# Designing a minibinder against a toxin-antitoxin repressor, one substitution at a time

The target is the cytotoxic translational repressor of a toxin-antitoxin stability system, and the binder is a 92-residue minibinder.

Target sequence: MKKVVTTPAVDLALRTLGPDEVRRIHAWFVHLANWDGDPFVRENSHALAEVPGVRVFRTSTDTRIFFTIEGDTITVLDVAKKQSIITTAAH

Starting binder sequence: NPNVFDPNLAINIAQEMKRRFGISDADAELVKNLLLAVAEGDTSERARQYRRSVERVLAKAGDEAWDYFKQREFVVKVEAQEARERAARAAQ

Modelled complex:
């Protein structure tokens, strides 16, 4: 299992969401943590060509998770949800 | 100049959305203006109005347009932040 961490910007953005939404997003982080053992995560992630090292995990029709993998650590850079905008620390 | 965000990135994204998803010229202008506001870190009421308008554009254009826009918006954020960091290093 890889360690999943979030940026301060993601932490702040998650505080704007309801508890059920946050729980669902954290459940997807558990899936990401099992990158090596969960083919669903690998099959539903793709590299973002314009930003080296960044991948996008397509969880469902309404949520996308932007992340990097370095060694045993996954860093979540942004979470986009169709009905709300969640931004990265690029401010 | 790599120390300044290139506004052509925002222009090119808006034009590609016209080409791929058929959004109008007016809607593409809103997309461009939102992306420029995102790059500047602009949180004004005007920027919030652009965001609300673009959300309506994306809802009309469909899920593929939404996916494209969110990925390109992320790229804009990264490029703008990297330009700011390079400018800060150059000023040391």
């Amino acid at each position: 299992m890889k360690k999943v961490v979030t940026t301060p910007a993601v932490d702040l953005a998650l505080r704007t969401l309801g508890p059920d939404e946050v729980r669902r997003i954290h459940a997807w982080f558990v899936h990401l943590a099992n990158w090596d053992g969960d083919p669903f995560v690998r099959e539903n992630s793709h590299a973002l060509a314009e930003v080296p090292g960044v991948r996008v995990f397509r969880t469902s029709t309404d949520t996308r998770i932007f992340f990097t993998i370095e060694g045993d650590t996954i860093t979540v850079l942004d979470v986009a949800k169709k009905q709300s905008i969640i931004t990265t620390a690029a401010h | 100049n790599p120390n300044v965000f290139d506004p052509n990135l925002a222009i090119n994204i808006a034009q590609e959305m016209k080409r791929r998803f058929g959004i109008s010229d007016a809607d593409a202008e809103l997309v461009k203006n939102l992306l420029l506001a995102v790059a500047e870190g602009d949180t004004s009421e005007r920027a919030r109005q652009y965001r609300r308008s673009v959300e309506r554009v994306l809802a009309k254009a469909g899920d593929e347009a939404w996916d494209y826009f969110k990925q390109r918006e992320f790229v804009v954020k990264v490029e703008a932040q990297e330009a700011r960091e390079r400018a800060a290093r150059a000023a040391q």

Every structure and every effect described here was computed by a structure prediction model, and none has been confirmed by experiment.

## Trial 1: Glu55 to Gln

Computationally, the binder carrying Glu55 to Gln bound far less favorably than the current lead, which at this point was the starting design. Glu55 sits on the binder's third helix and had no lasting contact with the target. With Gln55, the model could not settle on a dependable placement for the binder. The swap removes a negative charge at nearly constant size, but the contacts do not explain why that should cost so much. The starting design stayed in the lead.

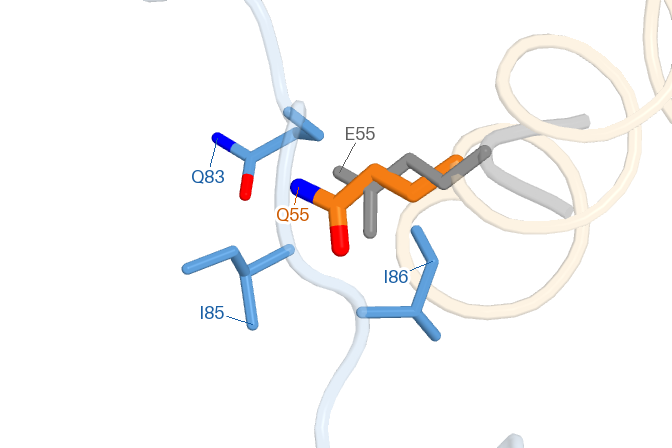
Close-up of Glu55 to Gln, with the old side chain in gray, the new one in orange and the target's Gln83, Ile85 and Ile86 in blue. The close-ups each come from a single predicted structure, whose polar contacts are dashed; the description keeps to bonds found in a majority of the models.

## Trial 2: Phe74 to Leu

The Phe74 to Leu substitution was predicted to reduce affinity for the target sharply. Phe74, on the binder's fourth helix, had been packed among the target's Leu48, Val54, Phe66, Leu77 and Asp78, a mostly greasy pocket. Leu74 is also hydrophobic, but the predicted complex lost its definition and no new contacts could be trusted. A likely reason is that leucine is smaller and lacks the aromatic ring, so it fills this pocket less well. The substitution was dropped.

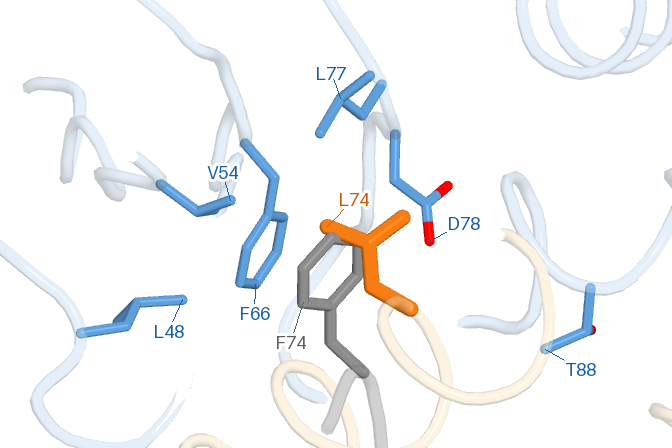
Close-up of Phe74 to Leu beside the target's Leu48, Val54, Phe66, Leu77 and Asp78.

## Trial 3: Asp67 to Gln

Grafting Asp67 to Gln onto the current lead was predicted to loosen its grip on the target by a wide margin. Asp67, on helix 4, had formed salt bridges with two target arginines, Arg58 and Arg64. Gln67 is polar but uncharged, so it cannot form a salt bridge with either one, and the model no longer placed the binder with confidence. Losing a negative charge opposite two positive ones probably accounts for much of the drop. Asp67 was kept.

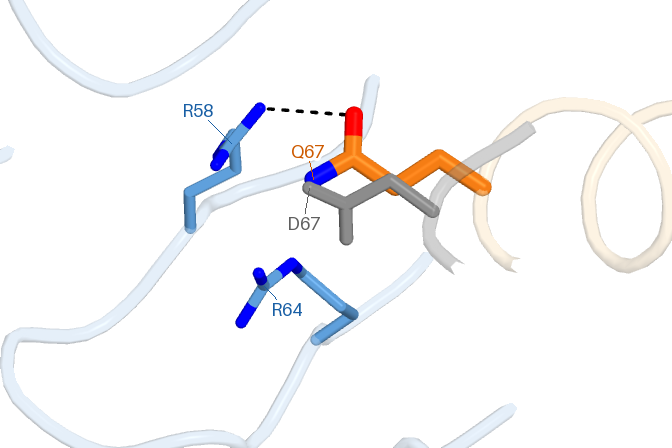
Close-up of Asp67 to Gln beside the target's Arg58 and Arg64.

## Trial 4: Lys77 to Tyr

Curator note: with Lys77 to Tyr in place, the binder plausibly binds the target much worse, according to the prediction. Lys77, near the far end of the helix 4 contact surface, had made a salt bridge with the target's Asp78. Tyr77 is bulky, aromatic and neutral, and its predicted complex was too uncertain to read. Loss of the charge pairing with Asp78 may be part of the cost. The lead did not change.

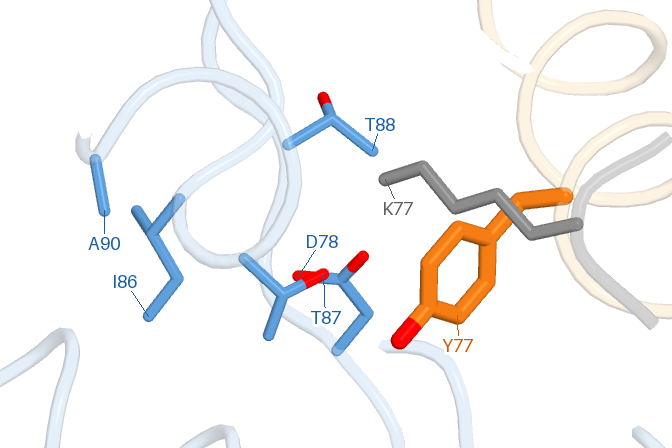
Close-up of Lys77 to Tyr beside the target's Asp78, Ile86, Thr87, Thr88 and Ala90.

## Trial 5: Glu55 to Tyr

In silico, the Glu55 to Tyr variant's affinity declined relative to the current lead, a plain loss rather than a large one. Glu55 had touched nothing on the target consistently, whereas Tyr55 rested against the target's Ile85. An added hydrophobic contact would normally look helpful, yet it brought no predicted gain. Perhaps the lost negative charge matters here, though the contacts cannot show how. Glu55 stayed.

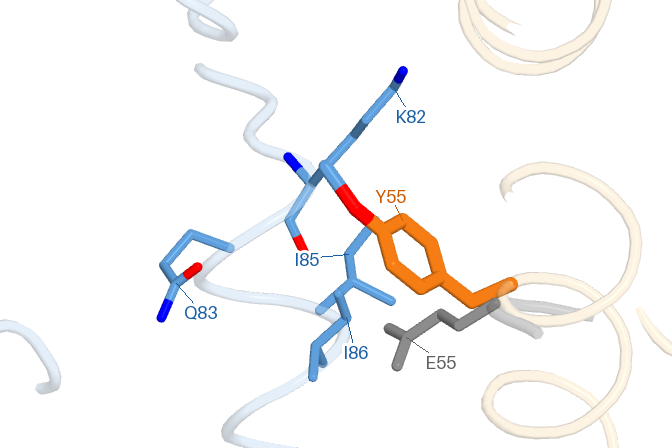
Close-up of Glu55 to Tyr beside the target's Lys82, Gln83, Ile85 and Ile86.

## Trial 6: Val75 to Trp

Predicted consequence of Val75 to Trp: severely weakened binding. Val75, on helix 4, had nestled against the target's Leu48 and Glu50. Trp75 is also hydrophobic but very much larger, and with it the model found no trustworthy arrangement of the two proteins. The likeliest problem is size, since a side chain this big may not fit where a compact valine did. The lead carried on with Val75.

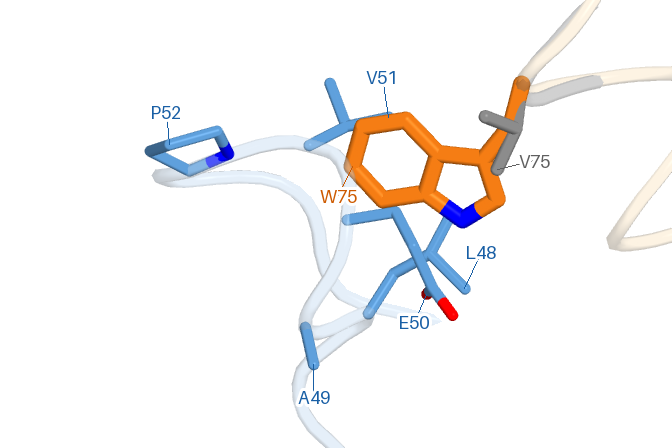
Close-up of Val75 to Trp, laid onto the earlier design's pose, beside the target's Leu48, Ala49, Glu50, Val51 and Pro52.

## Trial 7: Arg84 to Lys

Computationally, the binder carrying Arg84 to Lys bound comparably to the current lead. Arg84 lies late in helix 4, beyond the main contact surface, and neither it nor Lys84 held any steady contact with the target. Both side chains are long and positively charged, so a near-even result is what one would expect from such a conservative change at a spot that does not engage the target. With nothing gained, Arg84 remained.

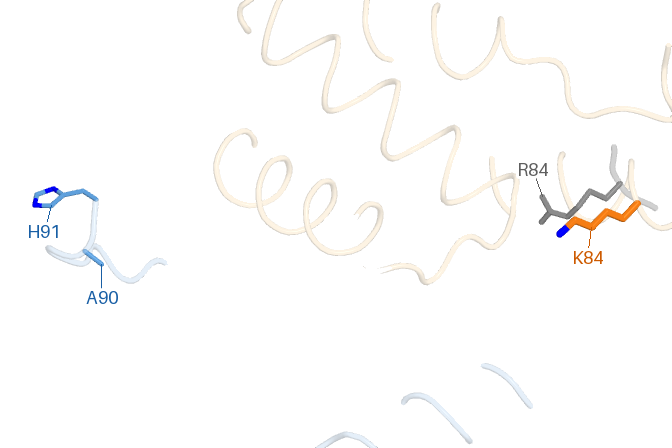
Close-up of Arg84 to Lys beside the target's Ala90 and His91.

## Trial 8: Lys77 to Leu

The Lys77 to Leu substitution was predicted to reduce affinity for the target by a large amount. As in the tyrosine trial, the salt bridge between Lys77 and the target's Asp78 was at stake. Leu77 is smaller than tyrosine but equally uncharged, and again no reliable complex emerged. Two quite different neutral side chains have now failed here in the predictions, which fits the idea that the positive charge contributes. Lys77 was retained.

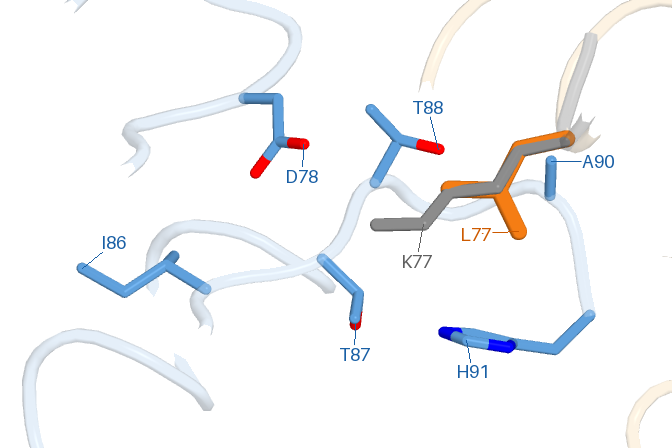
Close-up of Lys77 to Leu, laid onto the earlier design's pose, beside the target's Asp78, Ile86, Thr87, Thr88, Ala90 and His91.

## Trial 9: Trp66 to Arg

Grafting Trp66 to Arg onto the current lead was predicted to loosen its grip on the target severely. Trp66, on helix 4, had spread across the target's Arg64, Ala80, Lys81 and Lys82. Arg66 gives up the broad aromatic surface and adds a positive charge beside three target residues that are already positive. Repulsion, together with lost packing, is a reasonable explanation, although the variant's own contacts were too uncertain to describe. Trp66 stayed.

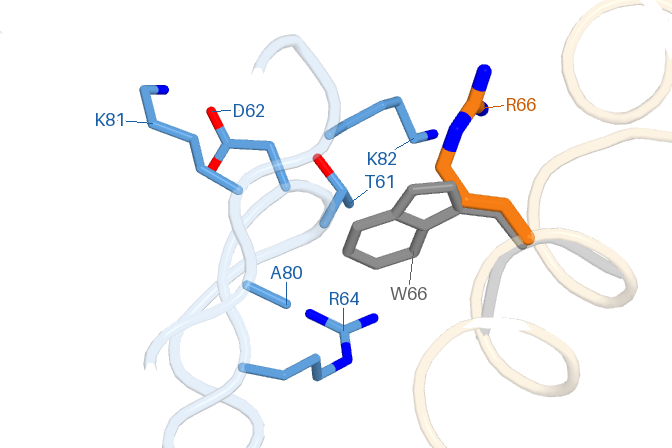
Close-up of Trp66 to Arg, laid onto the earlier design's pose, beside the target's Thr61, Asp62, Arg64, Ala80, Lys81 and Lys82.

## Trial 10: Arg72 to His

Curator note: with Arg72 to His in place, the binder plausibly binds the target about the same, by prediction. Arg72, on helix 4, had both packed against the target's Glu50 and formed a salt bridge with it. His72 kept a link to Glu50 through a hydrogen bond, while the binder as a whole shifted somewhat on the target. One polar interaction may simply have stood in for another. The current lead kept Arg72.

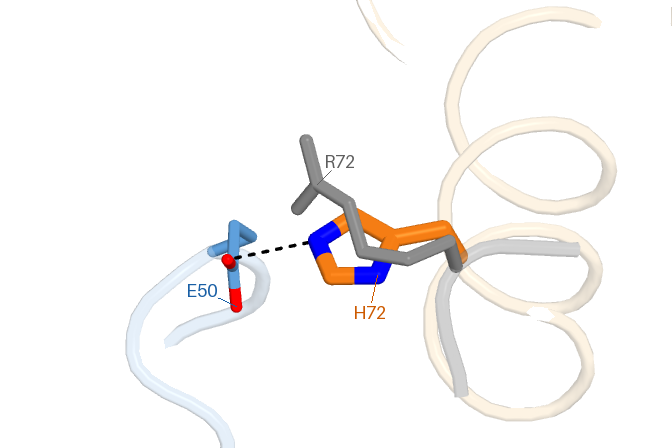
Close-up of Arg72 to His beside the target's Glu50.

## Trial 11: Lys70 to Met

In silico, the Lys70 to Met variant's affinity improved over the current lead. Lys70, on helix 4, had leaned only on the target's Ala80. Met70 packed against Arg64, Ala80 and Lys81, although the binder's pose shifted and Trp66 lost its own contact with Ala80. Methionine is flexible, hydrophobic and neutral, so it probably suits this spot better than a lysine held close to the target's positive charges. Met70 was carried forward into a new lead.

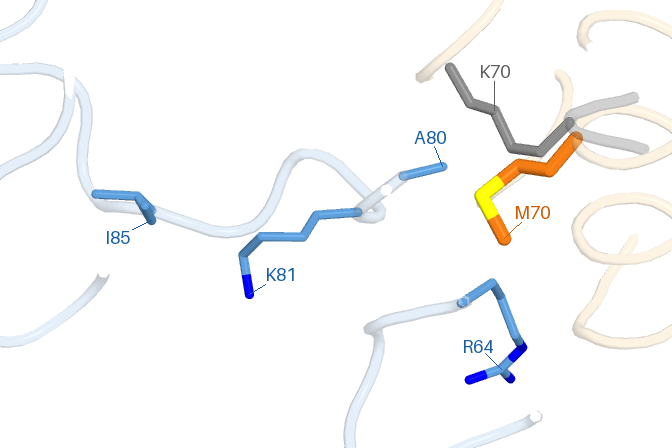
Close-up of Lys70 to Met beside the target's Arg64, Ala80, Lys81 and Ile85.

## Trial 12: Arg72 to Met

Predicted consequence of Arg72 to Met: strengthened binding. Arg72's salt bridge with the target's Glu50 disappeared, but Met72 still packed against that residue, and the binder's Met70 picked up a contact with Lys82. The charge pairing at Glu50 was evidently not essential to the prediction. Why its loss should accompany a gain is less clear, though the extra Met70 contact may help. Met72 joined Met70 in the current lead.

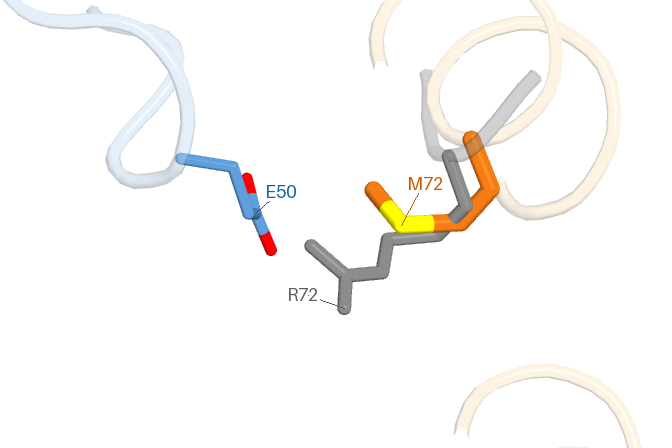
Close-up of Arg72 to Met beside the target's Glu50.

## Trial 13: Lys77 to Arg

Computationally, the binder carrying Lys77 to Arg bound far less favorably than the current lead. This is a surprise on paper, because Arg77 preserved both the positive charge and the salt bridge with the target's Asp78. Charge alone therefore cannot be all that this position needs. Arginine's bulkier head group may be harder to accommodate, but the listed contacts do not settle the matter. Lys77 held its place.

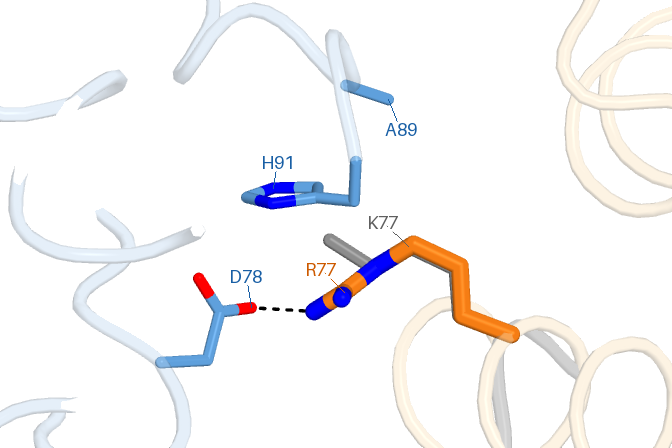
Close-up of Lys77 to Arg beside the target's Asp78, Ala89 and His91.

## Trial 14: Phe74 to Tyr

The Phe74 to Tyr substitution was predicted to reduce affinity for the target, plainly but not drastically. In the current lead, Phe74 touched Leu48, Val51, Val54, Phe66, Leu77 and Asp78 of the target, and Tyr74 touched all six as well. The losses came nearby: Met70 let go of Lys82, and Gln71 lost its hydrogen bond to His46 and its packing on Phe66. Tyrosine's added polar hydroxyl may sit poorly in this largely hydrophobic pocket. Phe74 was kept.

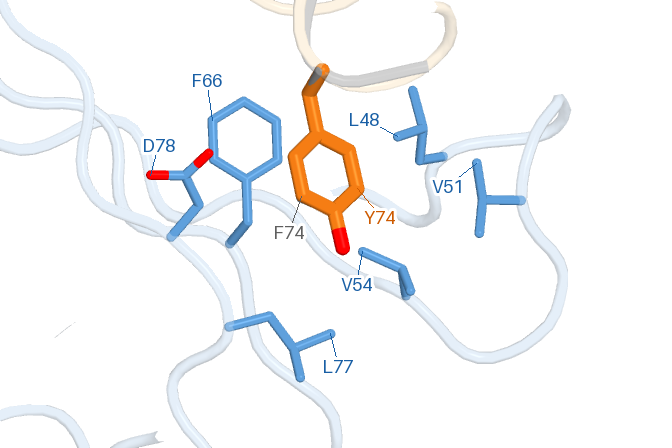
Close-up of Phe74 to Tyr beside the target's Leu48, Val51, Val54, Phe66, Leu77 and Asp78.

## Trial 15: Lys77 to Gly

Grafting Lys77 to Gly onto the current lead was predicted to loosen its grip on the target, though less severely than the other changes tried at this position. Gly77 has no side chain to reach the target's Asp78, so the salt bridge vanished, and Met70 also lost its contact with Lys82. The missing charge is a plausible cost. That arginine kept the charge and fared worse suggests that fit matters too. Lys77 remained.

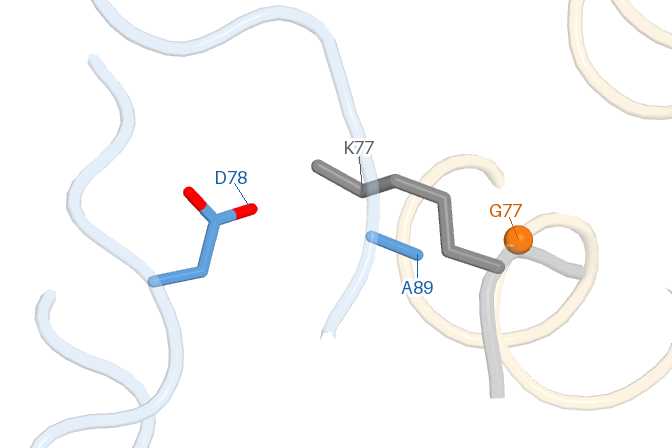
Close-up of Lys77 to Gly beside the target's Asp78 and Ala89.

## Trial 16: Phe74 to Val

Curator note: with Phe74 to Val in place, the binder plausibly binds the target much worse, as modelled. Val74 is hydrophobic like phenylalanine but far smaller, and it has no ring to occupy the space between the target's Leu48, Val51, Val54, Phe66, Leu77 and Asp78. The prediction lost its confident placement, just as it had with leucine. Too little bulk in the pocket is the simplest inference. The lead was unchanged.

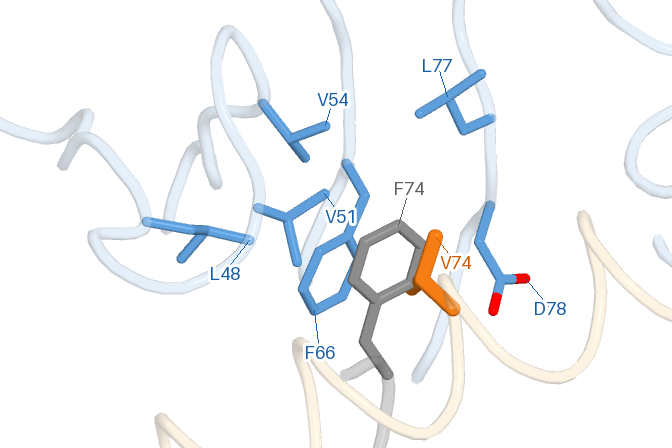
Close-up of Phe74 to Val beside the target's Leu48, Val51, Val54, Phe66, Leu77 and Asp78.

## Trial 17: Gln71 to Leu

In silico, the Gln71 to Leu variant's affinity declined steeply relative to the current lead. Gln71, in the middle of the helix 4 surface, had combined a hydrogen bond to the target's His46 with packing on Leu48 and Phe66. Leu71 could still offer hydrophobic contact but not the hydrogen bond, and no dependable complex was predicted. This suggests that a polar group is needed here, even with greasy neighbors close by. Gln71 stayed for now.

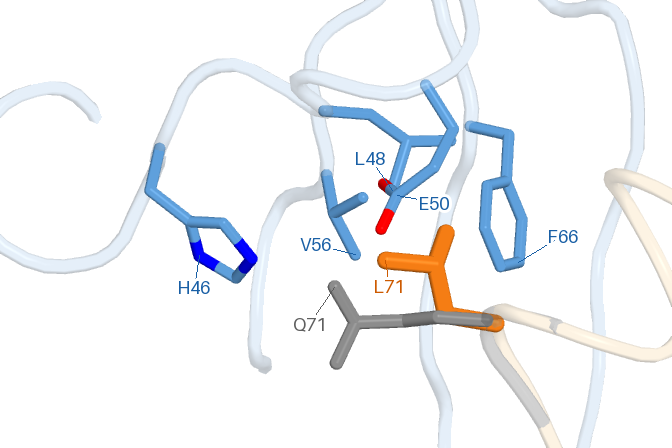
Close-up of Gln71 to Leu, laid onto the earlier design's pose, beside the target's His46, Leu48, Glu50, Val56 and Phe66.

## Trial 18: Gln71 to Glu

Predicted consequence of Gln71 to Glu: strengthened binding. Glu71 kept the hydrogen bond to His46 and the packing on Leu48 and Phe66, then added a contact with Val56 and a salt bridge with Arg58, all on the target. The binder's Asp67 also gained packing on Arg58 and a salt bridge with Lys82. Placing a negative charge near a positive stretch of the target is the likely benefit. Glu71 was carried forward alongside Met70 and Met72.

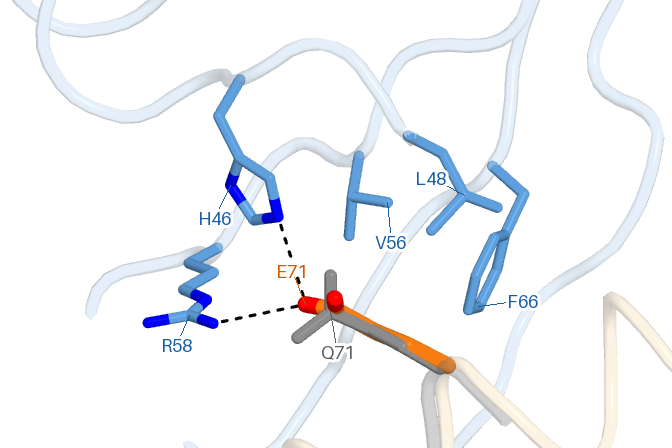
Close-up of Gln71 to Glu beside the target's His46, Leu48, Val56, Arg58 and Phe66.

## Trial 19: Asp63 to Glu

Computationally, the binder carrying Asp63 to Glu bound comparably to the current lead. Asp63, at the start of the helix 4 contact surface, made a salt bridge with the target's Lys82, and Glu63 made the same one. Glu55 also came to rest on the target's Gln83, with no clear predicted benefit. Both side chains are acidic and differ only modestly in length, which fits the even outcome. Asp63 was kept.

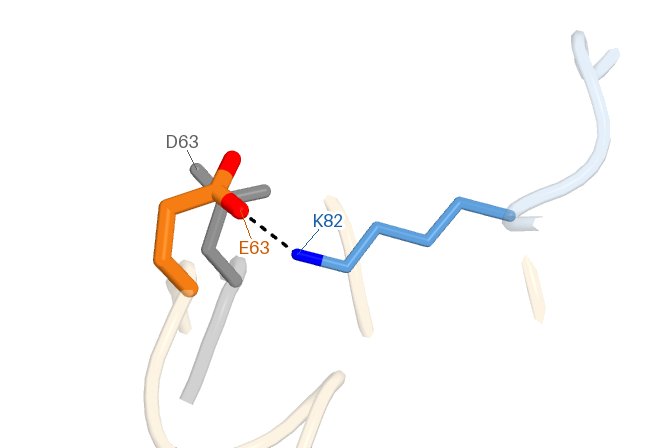
Close-up of Asp63 to Glu beside the target's Lys82.

## The overall best design

The best design is the lead from Trial 18, which carries Lys70 to Met, Gln71 to Glu and Arg72 to Met. Its binding is predicted to be far better than that of the starting design, and the model places it with confidence.

Final binder sequence: NPNVFDPNLAINIAQEMKRRFGISDADAELVKNLLLAVAEGDTSERARQYRRSVERVLAKAGDEAWDYFMEMEFVVKVEAQEARERAARAAQ

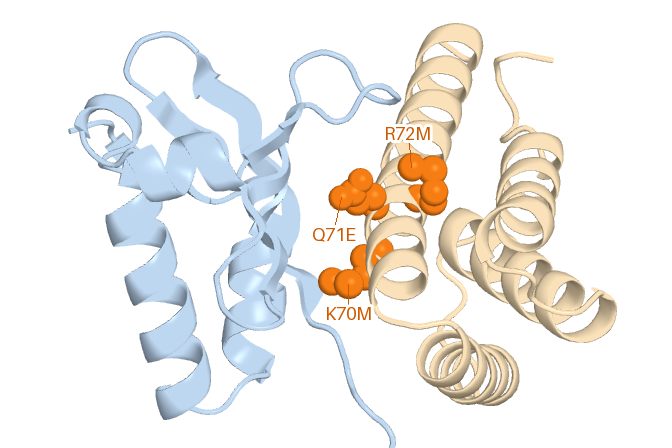
The whole final complex, with the target in pale blue, the binder in pale orange and the side chains that differ from the start shown as orange spheres.

## What this target wants from a binder

The predictions favor a single binder helix, helix 4, that matches a greasy pocket with an aromatic ring and a positive patch with acids. At position 74, phenylalanine was preferred: leucine and valine were probably too small, and tyrosine kept the contacts but still lost ground. Beside it, position 75 favors compact valine over bulky tryptophan.

Facing the target's Arg58, Arg64 and Lys82, acidic side chains do well. Asp67 should keep its charge, Glu71 was favored over glutamine, and leucine at 71 fared badly. At position 63, aspartate and glutamate looked interchangeable. Position 66 favors tryptophan over arginine, whose added positive charge is best avoided near Arg64, Lys81 and Lys82.

Methionine was preferred at position 70, where it packs among those same basic residues, and at position 72, where packing against Glu50 seemed to suffice without a salt bridge. Position 77 calls for lysine itself. Its charge opposite Asp78 probably helps, but arginine's poor showing means that charge is not the whole requirement.

Away from the main contacts, position 84 tolerated a swap between arginine and lysine. Glu55 is best left alone, since both replacements were predicted to hurt, for reasons the contacts do not reveal.